# Side-chain changes in a minibinder against a cyclic nucleotide-binding domain

The target is a cyclic nucleotide-binding domain protein from an unclassified Synechococcus, and its sequence here may cover just one domain. The binder is a 71-residue minibinder with two helices. All structures and binding outcomes are computed, with no affinity measurement behind them.

Target sequence: MLPPSTLPTPVELFADQQDGDLLTYPTGGLVFRVGDPVDAIYALQRGMVELSTEGEPGKLRYSAGEIFSYEDLAGSRLVHSHDATALTPVEVVRLPKARFVELILRHPTIVLALLERQHSRLREQRLEARHYY

Starting binder: SEPEEKMVELILELIISWILIDLLMAALKNASPEDRRLIRRIVREVKRENREVIEALYRLARRIRREAERG

This is the structural model for those sequences.
């Protein structure tokens, strides 16, 4: 069990960065497309975004308070592998990749918060999977 | 199909878990001893959930195989 946090949330940390850009999208808008250069990480302030790609049967959804697009950091790929589509009106803070790396080195608590959220996502998805077997 | 969709989604979530663990391990270089203990505990909990997700993947794969044998 983690101690209570008095620190800013990951989205708040992104919003406080000098290089963070606030961007808005209408429902159906594309935050990025398959093939776009991977040059930023996105913090979702409002709304819902869905990551999908043609030929892949599953889709990932992110809601307010979550960060997405860091999954492309692990590969040798220089381009996005999924479209990110706004399912609602969306507000994101876009942070350049180099700034995100610097941020997590200064504030390891952001990675802890991301892991806590990922743990919750895995648990939710596992419990949901029981409906299909 | 729905079992295939869920299986892909779980695989993607597992990949994200590994990326975040790798990022956290890099951040440990500057962490205090207290923070390191907390971080290692969280990593164990995430790895335990990962194992349960792998079990769910086996069950989904079996379901998909059974459907393929019928069709």
């Amino acid at each position: 069990m983690l101690p209570p946090s008095t620190l800013p949330t990951p989205v708040e940390l992104f919003a406080d960065q000098q290089d963070g850009d606030l961007l808005t999208y209408p429902t159906g808008g594309l935050v990025f497309r398959v093939g776009d250069p991977v040059d930023a990480i996105y913090a979702l302030q409002r709304g819902m975004v869905e990551l999908s790609t043609e030929g892949e049967p599953g889709k990932l959804r992110y809601s307010a308070g979550e960060i997405f697009s860091y999954e492309d950091l692990a590969g040798s790929r220089l381009v996005h592998s999924h479209d990110a589509t706004a399912l609602t009106p969306v507000e994101v803070v876009r942070l350049p990749k180099a700034r995100f790396v610097e941020l997590i080195l200064r504030h390891p608590t952001i990675v802890l918060a991301l892991l806590e959220r990922q743990h919750s996502r895995l648990r939710e998805q596992r419990l949901e999977a029981r409906h299909y077997y | 199909s729905e079992p295939e969709e869920k299986m892909v989604e779980l695989i993607l979530e597992l990949i994200i878990s590994w990326i975040l663990i790798d990022l956290l391990m890099a951040a440990l270089k500057n962490a205090s001893p207290e923070d390191r203990r907390l971080i290692r505990r969280i990593v164990r909990e995430v790895k335990r959930e990962n194992r349960e997700v792998i079990e769910a993947l086996y069950r989904l794969a079996r379901r998909i195989r059974r459907e393929a044998e019928r069709g």

The site on the target is mostly helical. It runs from a hydrophobic patch around Val111, Leu114 and Leu115, past polar Gln118, Arg121 and Gln125, to Tyr132 and Tyr133. Alongside lie the target's Tyr70 and Glu71 and a loop and strand spanning Glu56 to Leu60.

Each mutant is made from the running best and compared with it, beginning with the starting binder.

## R59K

This mutant is predicted to bind about as tightly as the starting binder, which remains the running best. In the binder's second helix, lysine rests against the target's Tyr133 just as Arg59 does. Either long, positive side chain seems to serve.

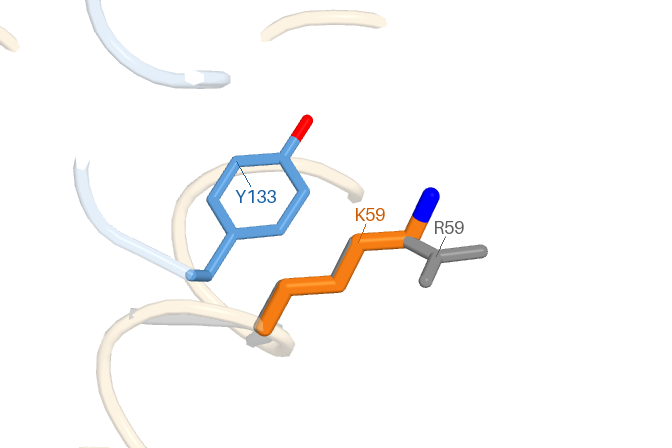
R59K beside Tyr133, with the old side chain gray, the new one orange and the target's residues blue. Dashes in these pictures mark polar contacts in a single prediction; the text counts only contacts that most of the models share.

## E13R and L20M

Together these changes are predicted to make binding much weaker. The binder's Glu13 normally forms a salt bridge with the target's Arg121 and hydrogen bonds to Gln118, while Leu20, also in the first helix, nestles among the target's Tyr70, Leu114, Leu115 and Gln118. The mutant has no reliable pose. Arginine might repel Arg121 and methionine might fit poorly, but their effects cannot be separated.

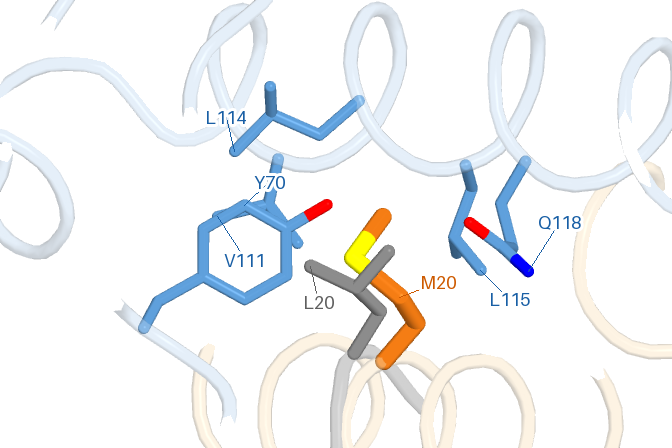
L20M laid onto the earlier pose, with target Tyr70, Val111, Leu114, Leu115 and Gln118.

## L12K and L38V

Predicted binding is essentially unchanged. Lys12 keeps the leucine's contact with the target's Leu60, and adds a salt bridge to Glu56 and hydrogen bonds to His82 and the Gly58 backbone. Val38 gives up a faint touch on the target's Pro3. The new polar bonds may only repay the cost of shedding water, and the pair is not kept.

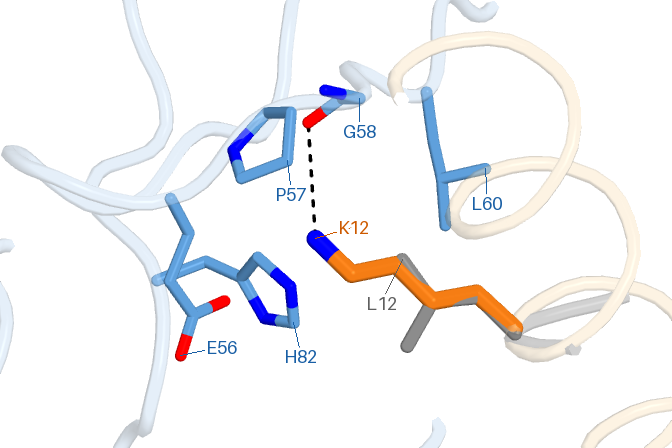
L12K with target Glu56, Pro57, Gly58, Leu60 and His82.

## A56Q

The mutant is predicted to bind far more weakly. Ala56, in the binder's second helix, only grazes the target's Arg126 and Tyr133, whereas glutamine presses against both and hydrogen bonds to the tyrosine. These added contacts do not explain the loss, though the larger side chain may crowd a tight space.

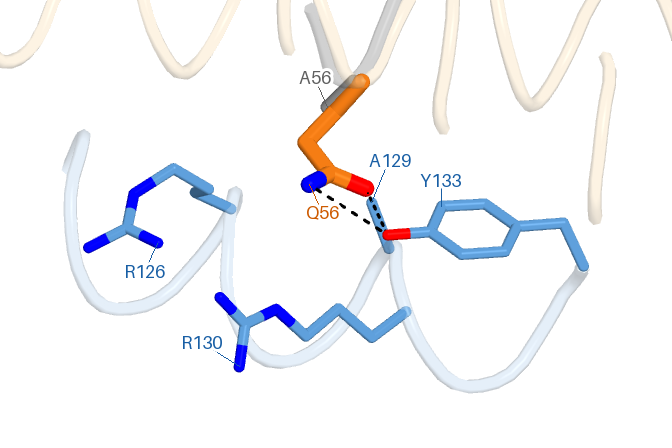
A56Q with target Arg126, Ala129, Arg130 and Tyr133.

## L38F

This change makes little difference to predicted binding and is left behind. The phenylalanine ring lies against the target's Pro3, which leucine scarcely reaches. Extra contact at this edge apparently adds little.

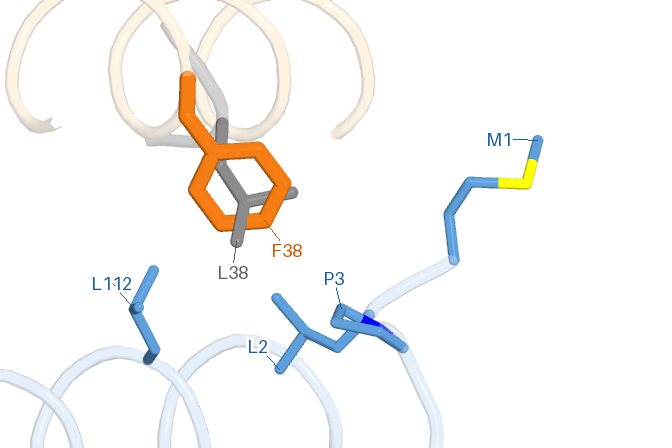
L38F with target Met1, Leu2, Pro3 and Leu112.

## E2I

With E2I, the binder is expected to bind much more weakly. Glu2, near the start of the first helix, lies against the target's Tyr132, but isoleucine merely brushes Ala129, Tyr132 and Tyr133. The binder's Lys6 also loses its hydrogen bond to the target's Gln125 and its packing with Glu128 and Tyr132, suggesting that this whole end loosens.

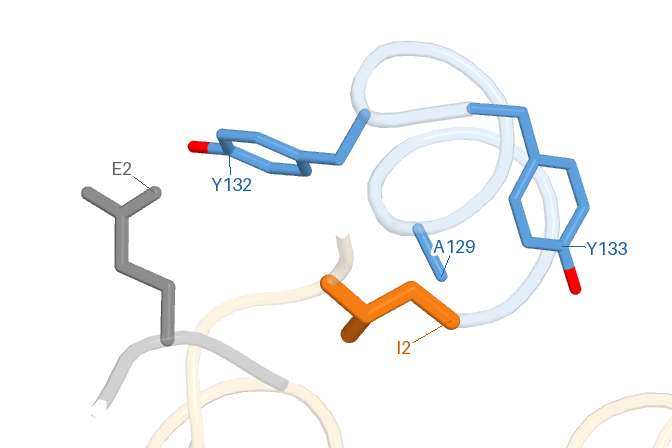
E2I with the old binder laid onto the new pose, beside target Ala129, Tyr132 and Tyr133.

## L10N and I16S

Predicted binding falls sharply, and no dependable pose emerges. In the running best, Leu10 leans on the target's Gln125 and Ile16 meets its Tyr70, Glu71 and Gln118. Both changes put small polar groups in place of hydrophobic ones, so either could remove needed packing.

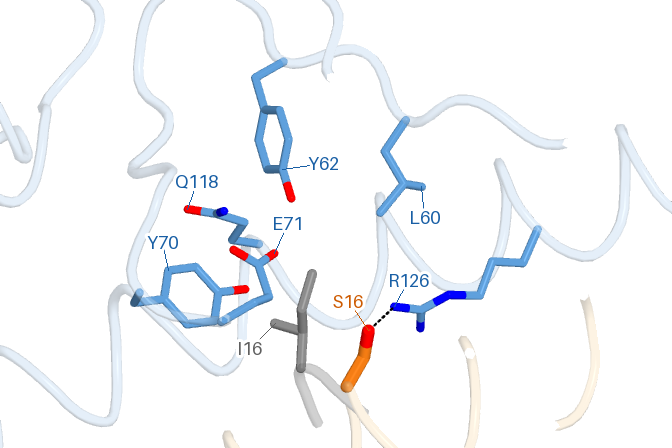
I16S with target Leu60, Tyr62, Tyr70, Glu71, Gln118 and Arg126.

## I42A

This mutant is predicted to bind more tightly and becomes the running best. Alanine, in the second helix, still touches the target's Leu115 as isoleucine does. The binder's Ser17 gains a hydrogen bond to the target's Gln118, Leu38 reaches target Leu112, and the binder's Pro3 meets Tyr132, although its Leu23 leaves target Ile104. A smaller side chain plausibly lets the helices settle better against the target.

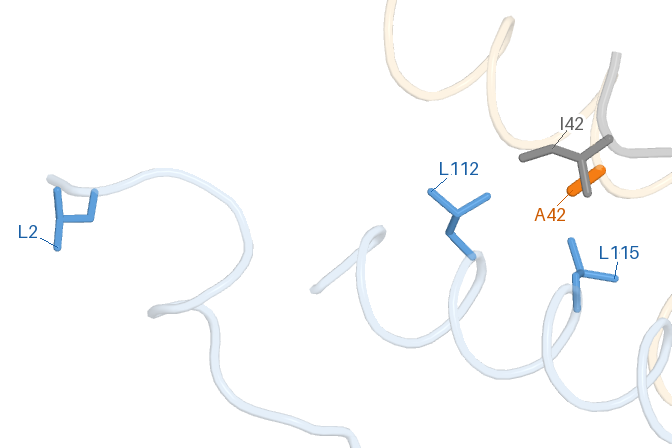
I42A with target Leu2, Leu112 and Leu115.

## R63A

Binding is predicted to stay much the same, so the running best stands. Arg63, late in the second helix, hydrogen bonds to the backbone of the target's Tyr132 and touches Tyr133. Alanine keeps only the latter contact, suggesting that the hydrogen bond is dispensable.

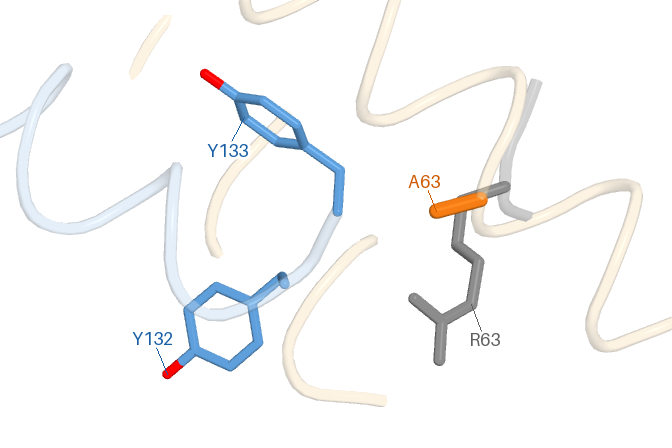
R63A with target Tyr132 and Tyr133.

## I16S and D35R

The pair is predicted to bind far more weakly. Ser16 loses the isoleucine's contacts with the target's Tyr70, Glu71 and Gln118, and Arg35 loses the aspartate's light touch on target Pro108. The first helix also sheds contacts with the target's Glu56, Pro57 and Lys59. Both mutants containing I16S fare badly, which casts suspicion on it, but neither isolates it.

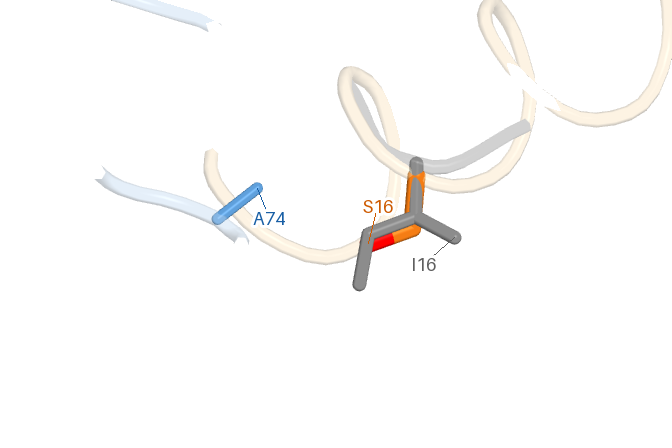
I16S with the old binder laid onto the new pose, near target Ala74.

## E13T

Here too, the mutant is expected to bind much more weakly. Thr13 keeps a backbone hydrogen bond to the target's Gln118, still touches Arg121, and adds contact with Leu122 and a hydrogen bond to Gln125. Short and neutral, however, it loses the salt bridge to Arg121, the other bond to Gln118 and the contact with Leu60. As with E13R, the missing negative charge is a likely cause.

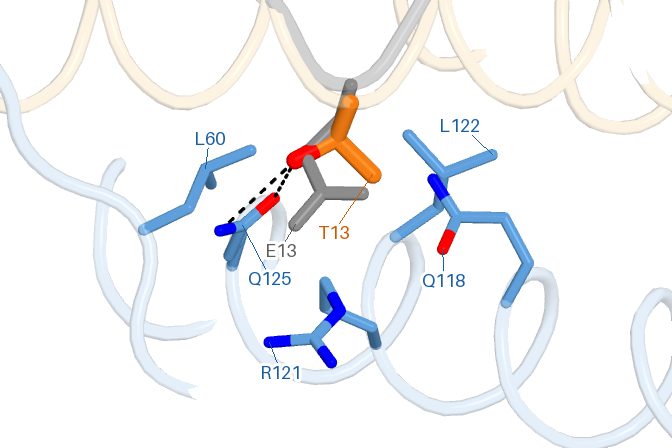
E13T with target Leu60, Gln118, Arg121, Leu122 and Gln125.

## L20D

A large drop in predicted binding follows, leaving no trustworthy pose. Aspartate would bury a charge where leucine fits among the target's Tyr70, Leu114, Leu115 and Gln118. This largely hydrophobic pocket probably cannot replace the water that a carboxylate gives up.

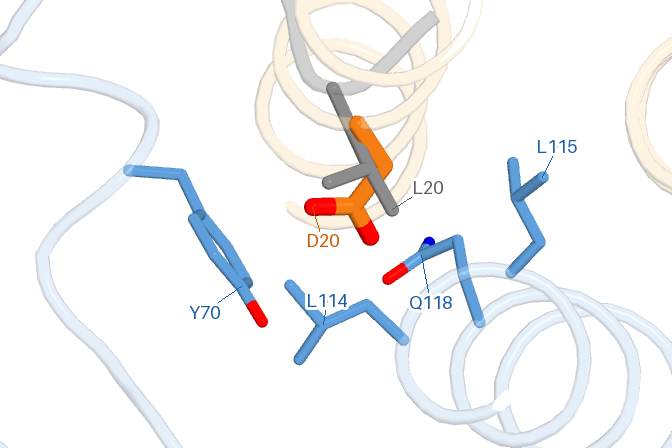
L20D laid onto the earlier pose, with target Tyr70, Leu114, Leu115 and Gln118.

## L10E

This mutant is also predicted to bind far more weakly, and its placement is uncertain. The binder's Leu10 lies against the target's Gln125, yet a polar neighbor need not call for a polar partner. Leucine probably shields the glutamine's carbon chain, a job that would suit neither glutamate nor the earlier asparagine.

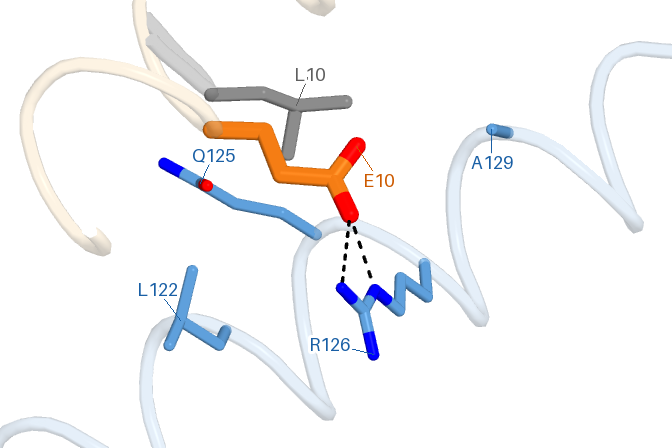
L10E with target Leu122, Gln125, Arg126 and Ala129.

## E5Q and V43I

Neither tighter nor weaker binding is predicted, and the pair is set aside. Gln5 touches the target's Pro57 as glutamate does, and Ile43 touches its Leu115 as valine does. Both conservative changes preserve the existing packing.

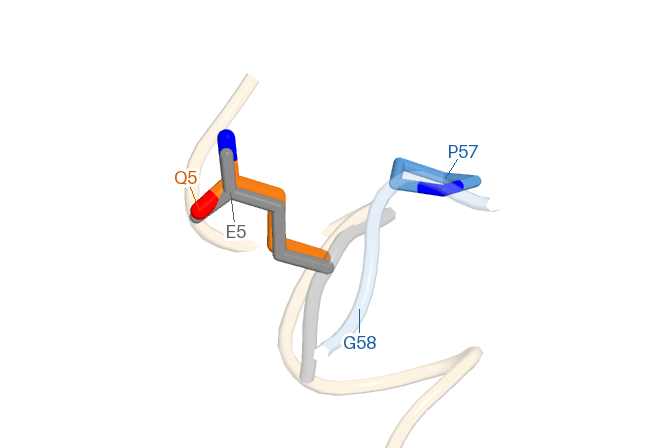
E5Q with target Pro57 and Gly58.

## N50E and R63A

This pair is predicted to bind more tightly, and it joins I42A in the new running best. Glu50, like the asparagine, only skims the target's Leu122, while Ala63 again drops the hydrogen bond to Tyr132 and keeps contact with Tyr133. Elsewhere, the binder's Ser17 reaches target Leu122 and its Leu24 reaches target Ile104 and Leu114, while Glu9 and Glu13 leave target Leu60.

R63A alone has no clear effect, so the gain points to N50E or to the combination. The contacts of Glu50 do not explain it, though a negative charge might suit the target's arginine-rich helix.

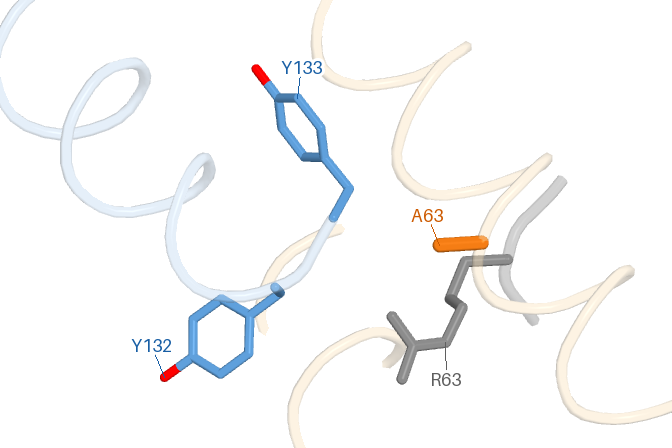
R63A with target Tyr132 and Tyr133.

## E9S and R59K

Predicted binding holds level, and the changes are not carried forward. Ser9 loses the glutamate's packing against the target's Gly58 and Lys59 but retains the hydrogen bond to the Lys59 backbone. The binder's Lys59 again takes over the contact with target Tyr133. Position 9 appears not to need a long side chain.

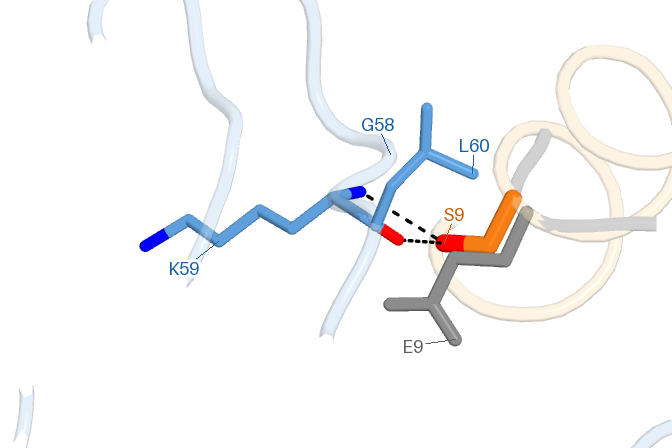
E9S with target Gly58, Lys59 and Leu60.

## L12M and I15R

The mutant is expected to bind about as well as the running best, which stays in place. Met12 keeps contact with the target's Leu60 and extends to His82. Ile15 has no lasting target contact, and arginine there brings a positive charge near the target's Arg77. The effects may be small or may cancel.

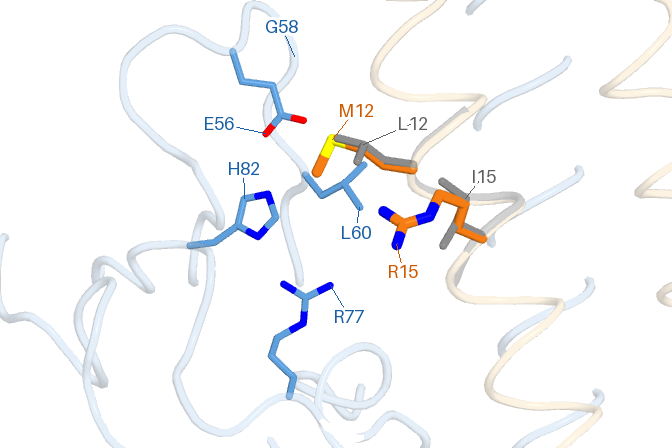
L12M and I15R with target Glu56, Gly58, Leu60, Arg77 and His82.

## What the target wants from a binder

The best design carries I42A, N50E and R63A. It is predicted to bind far more tightly than the starting binder, with a confidently modelled interface.

Final binder: SEPEEKMVELILELIISWILIDLLMAALKNASPEDRRLIRRAVREVKREEREVIEALYRLARAIRREAERG

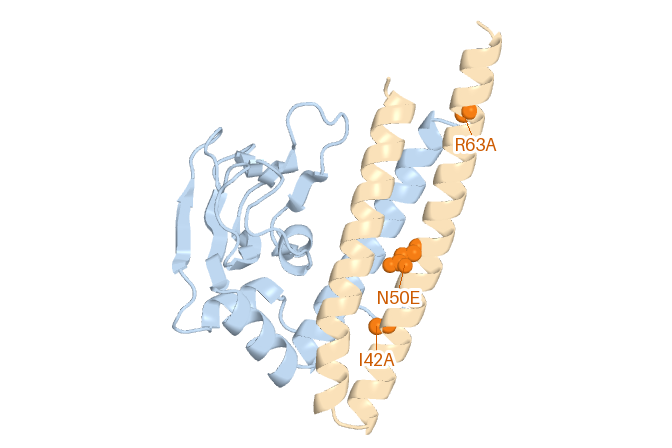
The final complex, with the target pale blue, the binder pale orange and side chains that differ from the start as orange spheres.

The predictions favor a first helix with hydrophobic side chains at its core: Leu10 against the target's Gln125, Leu20 beside its Tyr70 and Leu114, and probably Ile16 against Tyr70 and Glu71. They also favor the binder's Glu13 opposite target Arg121, and its Glu2 beside target Tyr132.

In the second helix, small side chains are favored at position 42, against the target's Leu115, and at position 56, against its Tyr133. Glu50 is favored in combination with Ala63. Binder positions 5, 9, 12, 15, 38, 43 and 59 tolerate the changes tried, mostly in pairs.

The predictions argue against acidic residues at binder positions 10 and 20, loss of the glutamate at 2 or 13, and glutamine at 56. Added contacts alone do not ensure tighter predicted binding on this target.